A phenylalanine on a loop of the target, a repressor protein, lies where both helices of a 65-residue minibinder reach it. The site also takes in a helical stretch of the target, rich in nonpolar side chains, and a surface of strands and loops.

Target sequence: MKERILQFIENKQITKSKFYSVTGLSNGILDKKSGLTMDTVEKIYSKYPEINLEWLLTGKGEMLKPRVEDIKNMSKEEQIKELKQIASGEFFKKSNIVPFYENVATIGGTQLSADLSPVTAPTAYIDLGSMFPSANAAIRHFGESMREYPNGCILAIKKLNHLKSIIWGQNYVVETDEIRVTKKLQTCKDDKNCIMAYSTNLDTHPNGQPIHEPFPIAKEDIRNLFQVVGHIVQEQNSAPIIFRLPDGEVEWIN

Starting binder: SEFLDFPALLMALMVNENVDELEEKFRKQNVPEEERKLQRRAVKQYRKRQERKAARFMRVIRSQL

That phenylalanine is target F92. All structures and effects described here come from computation, and none has been measured in the laboratory. Each trial makes one or more substitutions in the running best, initially the starting binder, and they are carried forward only if the variant scores above it.

## Trial 1: K25N

K25N, in helix 1, is predicted to weaken binding. The lysine hydrogen-bonds to target N96 and the backbone of target I97, whereas the variant cannot be placed reliably. Asparagine is probably too short to span that gap.

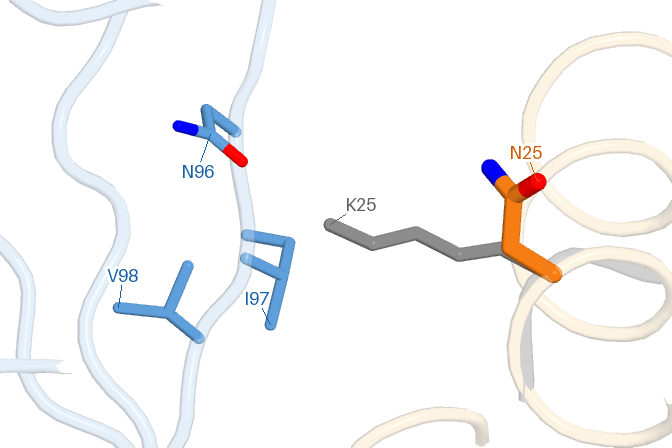
K25N is overlaid on the earlier pose near target N96, I97 and V98, with the old side chain gray, the new one orange and target residues blue. These views use one predicted model apiece and draw its polar contacts as dashes; only those that persist from model to model count as bonds in the text.

## Trial 2: A42Y

With A42Y, in helix 2, predicted affinity decreases. The small alanine rests against target Y125, and with tyrosine no dependable binding mode emerges. The aromatic ring may be too bulky for this spot.

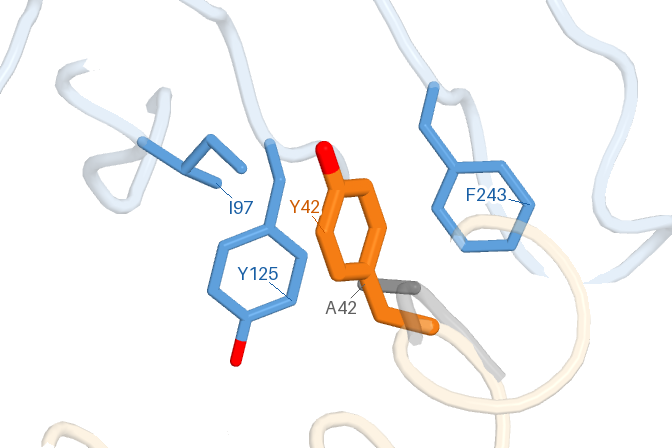
A42Y is shown with target I97, Y125 and F243.

## Trial 3: K53N

K53N, in helix 2, is predicted to bind far more tightly and becomes the running best. Lysine only leans on target F92. Asparagine keeps that contact, touches target F91 and hydrogen-bonds to its backbone, which a short, neutral amide seems well placed to do. Further off, binder Q39 gains a hydrogen bond to target Y125, while binder K25 loses its bond to target N96.

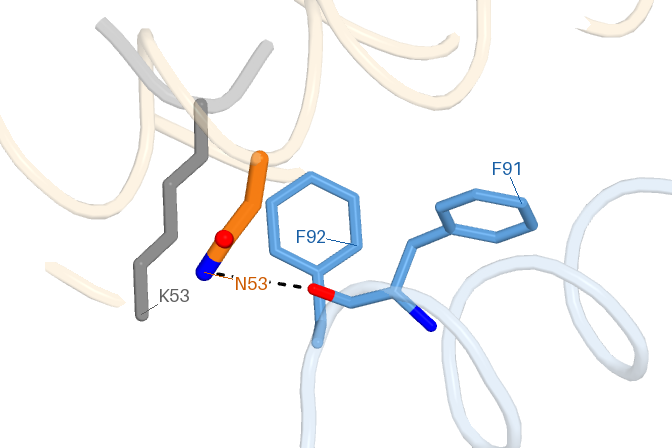
K53N is shown with target F91 and F92.

## Trial 4: E35R

Predicted affinity falls steeply with E35R, in helix 2. The glutamate touches target P122 and hydrogen-bonds to target Y125. Arginine finds no lasting partner, and the binder shifts, losing contacts with target V68 and L83. Removing a hydrogen-bond acceptor may loosen the whole arrangement.

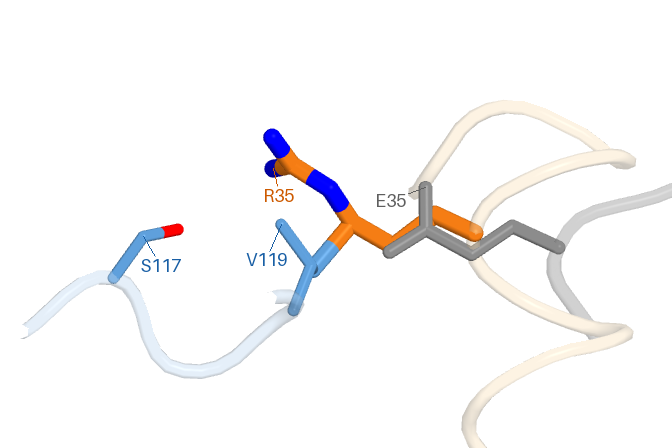
E35R is shown near target S117 and V119, with the old binder overlaid on the new pose.

## Trial 5: V15I+L22F

V15I+L22F scores far below the running best. In helix 1, the valine meets target F92 and the leucine meets target I97, but the variant's placement is uncertain. Both substitutions add bulk, so crowding is plausible, though neither can be blamed alone.

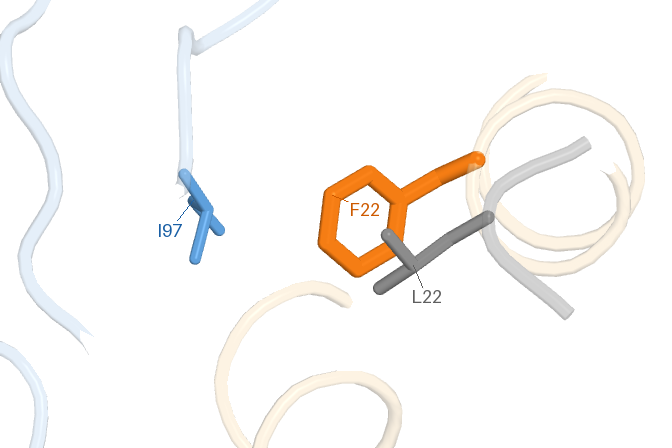
L22F is shown beside target I97.

## Trial 6: L10Q

L10Q is predicted to weaken binding greatly. This helix 1 leucine lies against target L83 and K84, and the glutamine variant yields no trustworthy complex. A polar amide is probably costly to bury where leucine made nonpolar contact.

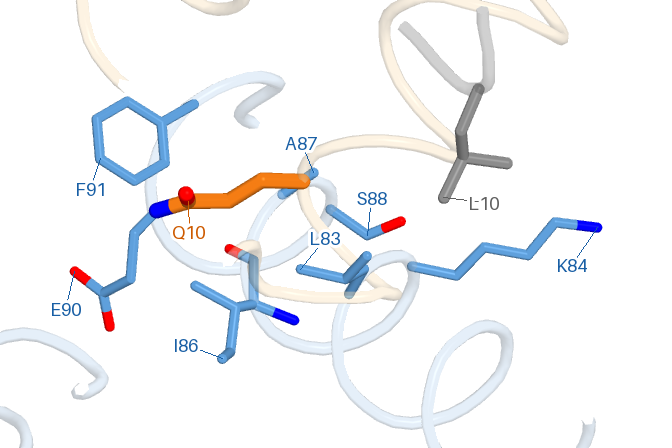
L10Q is overlaid on the earlier pose near target L83, K84 and A87.

## Trial 7: A12Q

A12Q leaves predicted affinity essentially unchanged and is not kept. Neither side chain at this helix 1 position engages the target consistently, which may explain why glutamine is tolerated here.

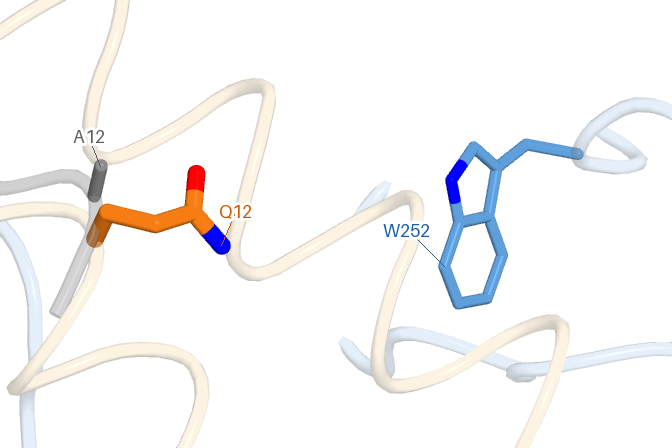
A12Q is shown with target W252.

## Trial 8: R47V

R47V, in helix 2, scores about level with the running best, so arginine stays. Neither residue holds a contact with the target. Elsewhere, binder E2 gains a salt bridge to target K76 and binder R49 loses a hydrogen bond to target S95, changes that may offset each other.

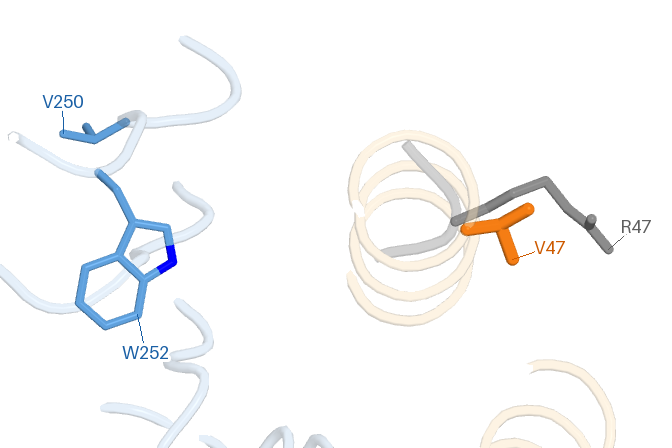
R47V is shown with target V250 and W252.

## Trial 9: L65I

With L65I, predicted affinity holds roughly steady, and the substitution is set aside. The terminal leucine rests on target V68, which isoleucine only grazes. Close packing at the binder's tip appears to matter little.

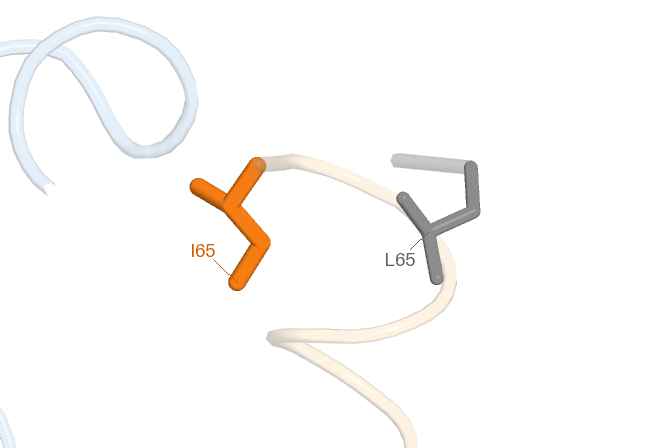
L65I is shown with the old binder overlaid on the new pose and no target residue near enough to draw.

## Trial 10: Q39I+R47H

Q39I+R47H, both in helix 2, is predicted to bind much more weakly, with no reliable pose. Isoleucine cannot make glutamine's hydrogen bond to target Y125. Since position 47 lacks a regular partner and tolerated valine, Q39I is the likelier cause, but the pair does not establish that.

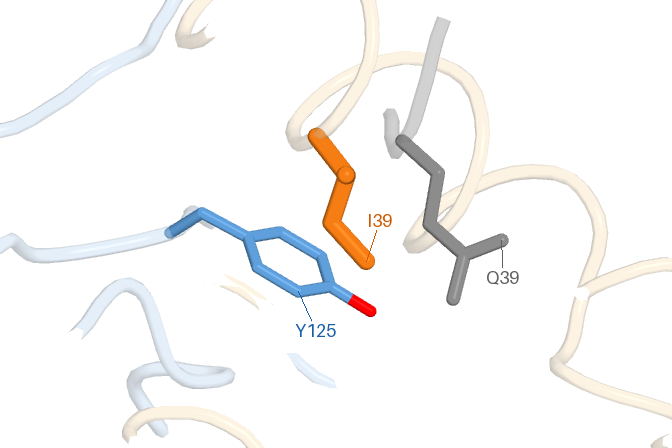
Q39I is overlaid on the earlier pose beside target Y125.

## Trial 11: F3I+R52W

Predicted affinity decreases sharply with F3I+R52W, and the binding mode becomes doubtful. The phenylalanine, early in helix 1, covers target V68, I71 and K72, while the helix 2 arginine has no stable target contact. Losing one ring, adding the other, or both could be responsible.

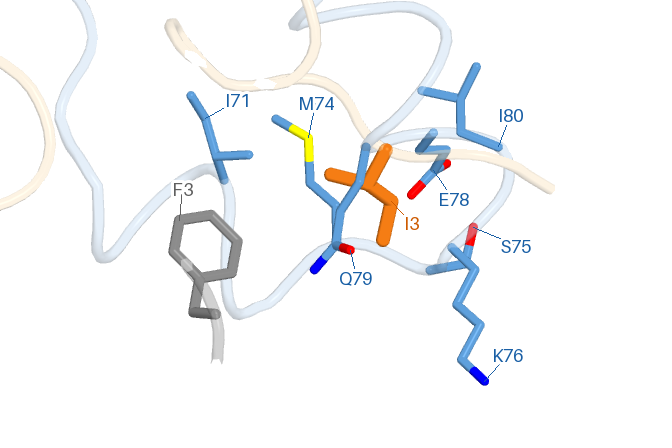
F3I is overlaid on the earlier pose near target I71, K76 and Q79.

## Trial 12: F57L

F57L scores far below the running best. From helix 2, the phenylalanine nestles among target L83, I86, A87 and F91, whereas the leucine variant finds no convincing fit. Being nonpolar is apparently not enough, and this patch may need a broad, flat ring.

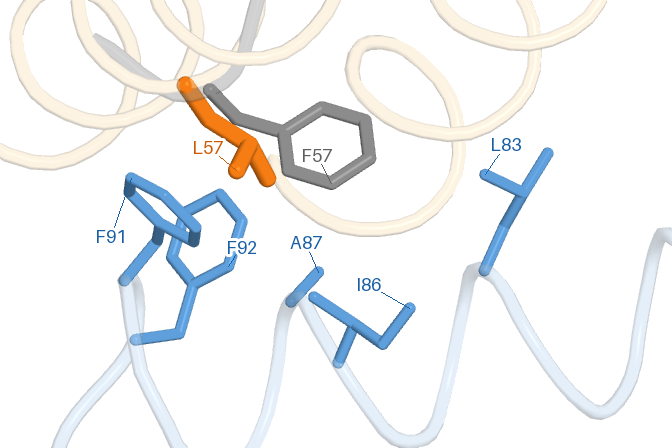
F57L is overlaid on the earlier pose among target L83, I86, A87, F91 and F92.

## Trial 13: L38M+F57R

L38M+F57R is predicted to weaken binding severely and leaves the pose unresolved. The helix 2 leucine had touched target T123 and Y125, and arginine brings a charge to the phenylalanine's nonpolar patch. Losing the ring could suffice, as F57L suggests, so methionine's effect is unknown.

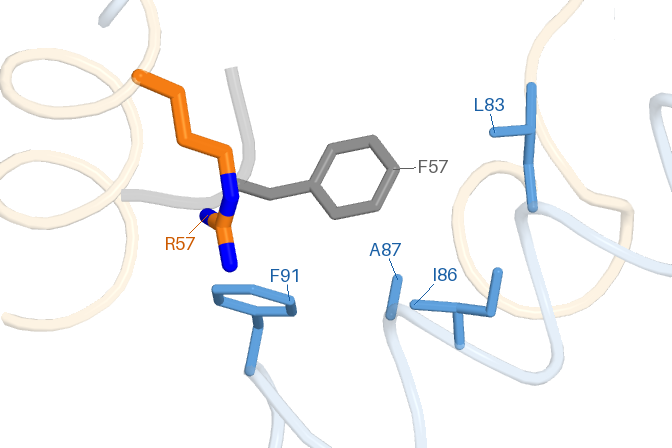
F57R is overlaid on the earlier pose among target L83, I86, A87 and F91.

## Trial 14: R49L

With R49L, in helix 2, predicted affinity falls a long way. Arginine forms a salt bridge with target D127 and a hydrogen bond to target S95. Leucine can supply neither, which probably explains why the variant cannot be positioned with confidence.

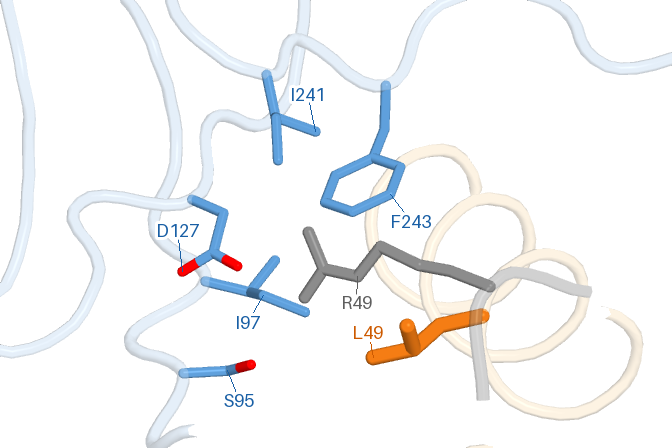
R49L is overlaid on the earlier pose near target S95, D127 and I241.

## Trial 15: A42F

A42F is predicted to bind more weakly. In the running best, alanine touches target F243. Phenylalanine also reaches target I97, Y125 and L245, but binder E35 loses its hydrogen bond to target Y125, and binder Q45 leaves target F243. As with tyrosine, the ring may be too large, gaining contacts at its neighbours' expense.

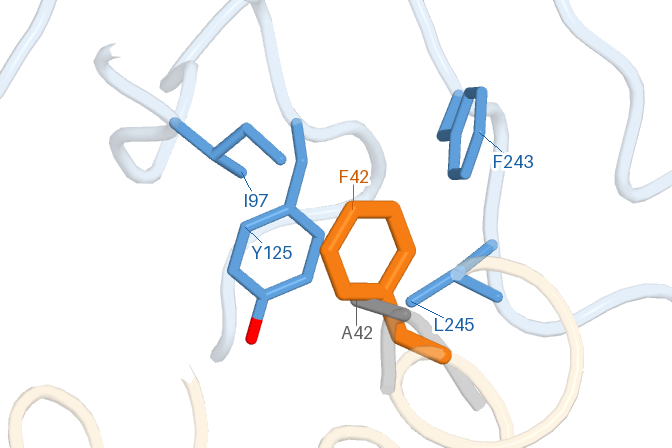
A42F is shown with target I97, Y125, F243 and L245.

## Trial 16: L38A+I61F

L38A+I61F, both in helix 2, scores far below the running best and gives no dependable complex. Alanine trims a side chain that met target T123 and Y125, while phenylalanine enlarges one beside target V68. Lost packing and crowding are both possible explanations.

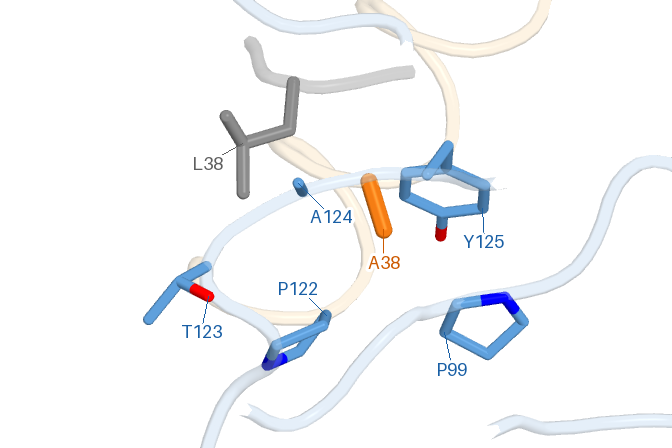
L38A is overlaid on the earlier pose near target P122, T123 and Y125.

## Trial 17: P7V+A42I

Predicted affinity rises with P7V+A42I, which becomes the running best. In helix 1, valine only brushes target L83, where proline sat closely. Isoleucine keeps alanine's contact with target F243 and adds target I97 and Y125, and binder K25 regains its bond to target N96. Isoleucine may fill space that the rings overfilled, and removing proline may steady the helix, but their contributions cannot be separated.

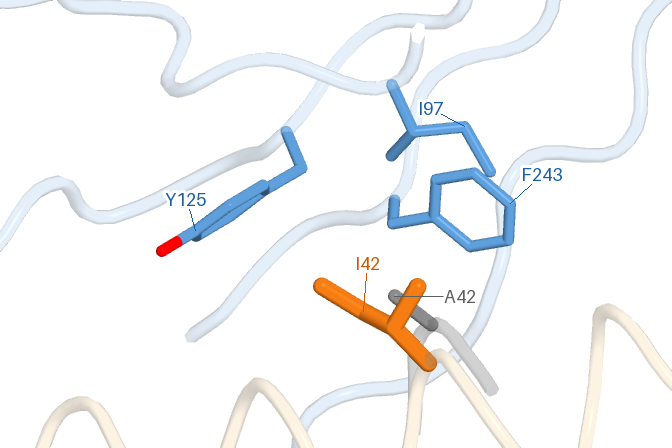
A42I is shown with target I97, Y125 and F243.

## Trial 18: E35V+F57I

E35V+F57I is predicted to bind far more weakly. Valine still touches target Y125 but gives up the hydrogen bond and the contact with target P122. Isoleucine meets target A87, F91 and F92, yet misses target L83 and I86, which the ring reached. Both losses echo earlier trials, and either could account for the drop.

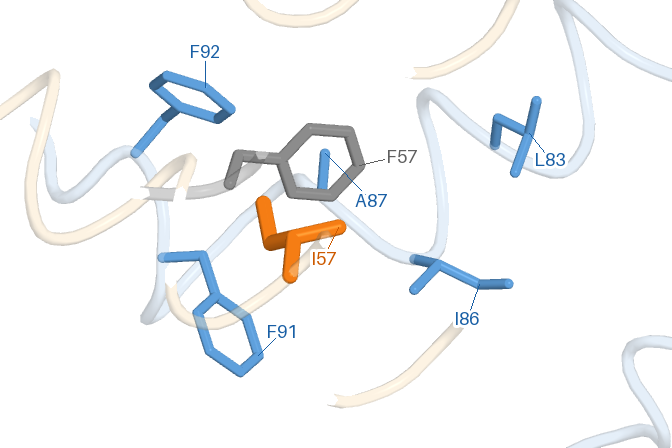
F57I is shown among target L83, I86, A87, F91 and F92.

## What the target wants

The overall best design carries P7V+A42I+K53N. It scores far above the starting binder, and its interface is modelled with confidence.

Final binder: SEFLDFVALLMALMVNENVDELEEKFRKQNVPEEERKLQRRIVKQYRKRQERNAARFMRVIRSQL

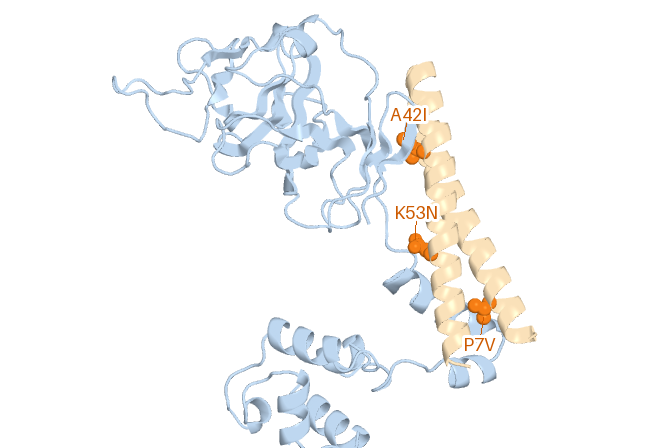
The whole final complex is shown with the target pale blue, the binder pale orange and the side chains that differ from the start as orange spheres.

Against the target's helical stretch, the predictions favor nonpolar side chains, above all an aromatic ring at binder position 57 and leucine at 10, with less direct support for phenylalanine at 3. Around target F91 and F92, the favored design retains binder M11, M14 and V15 and places a short amide at 53 to bond with the target backbone.

On the strands and nearby loops, the predictions favor specific polar partners: lysine at 25 for target N96 and I97, glutamate at 35 and probably glutamine at 39 for target Y125, and arginine at 49 for target D127. Medium aliphatic side chains at 22, 38 and 42 appear suitable, though that evidence comes from paired substitutions.

The predictions argue against aromatic rings at 42, a polar residue at 10, losing the ring at 57, and removing or reversing the charges at 25, 35 and 49. Positions 12, 47 and 65 each tolerate a substitution, without predicted gain.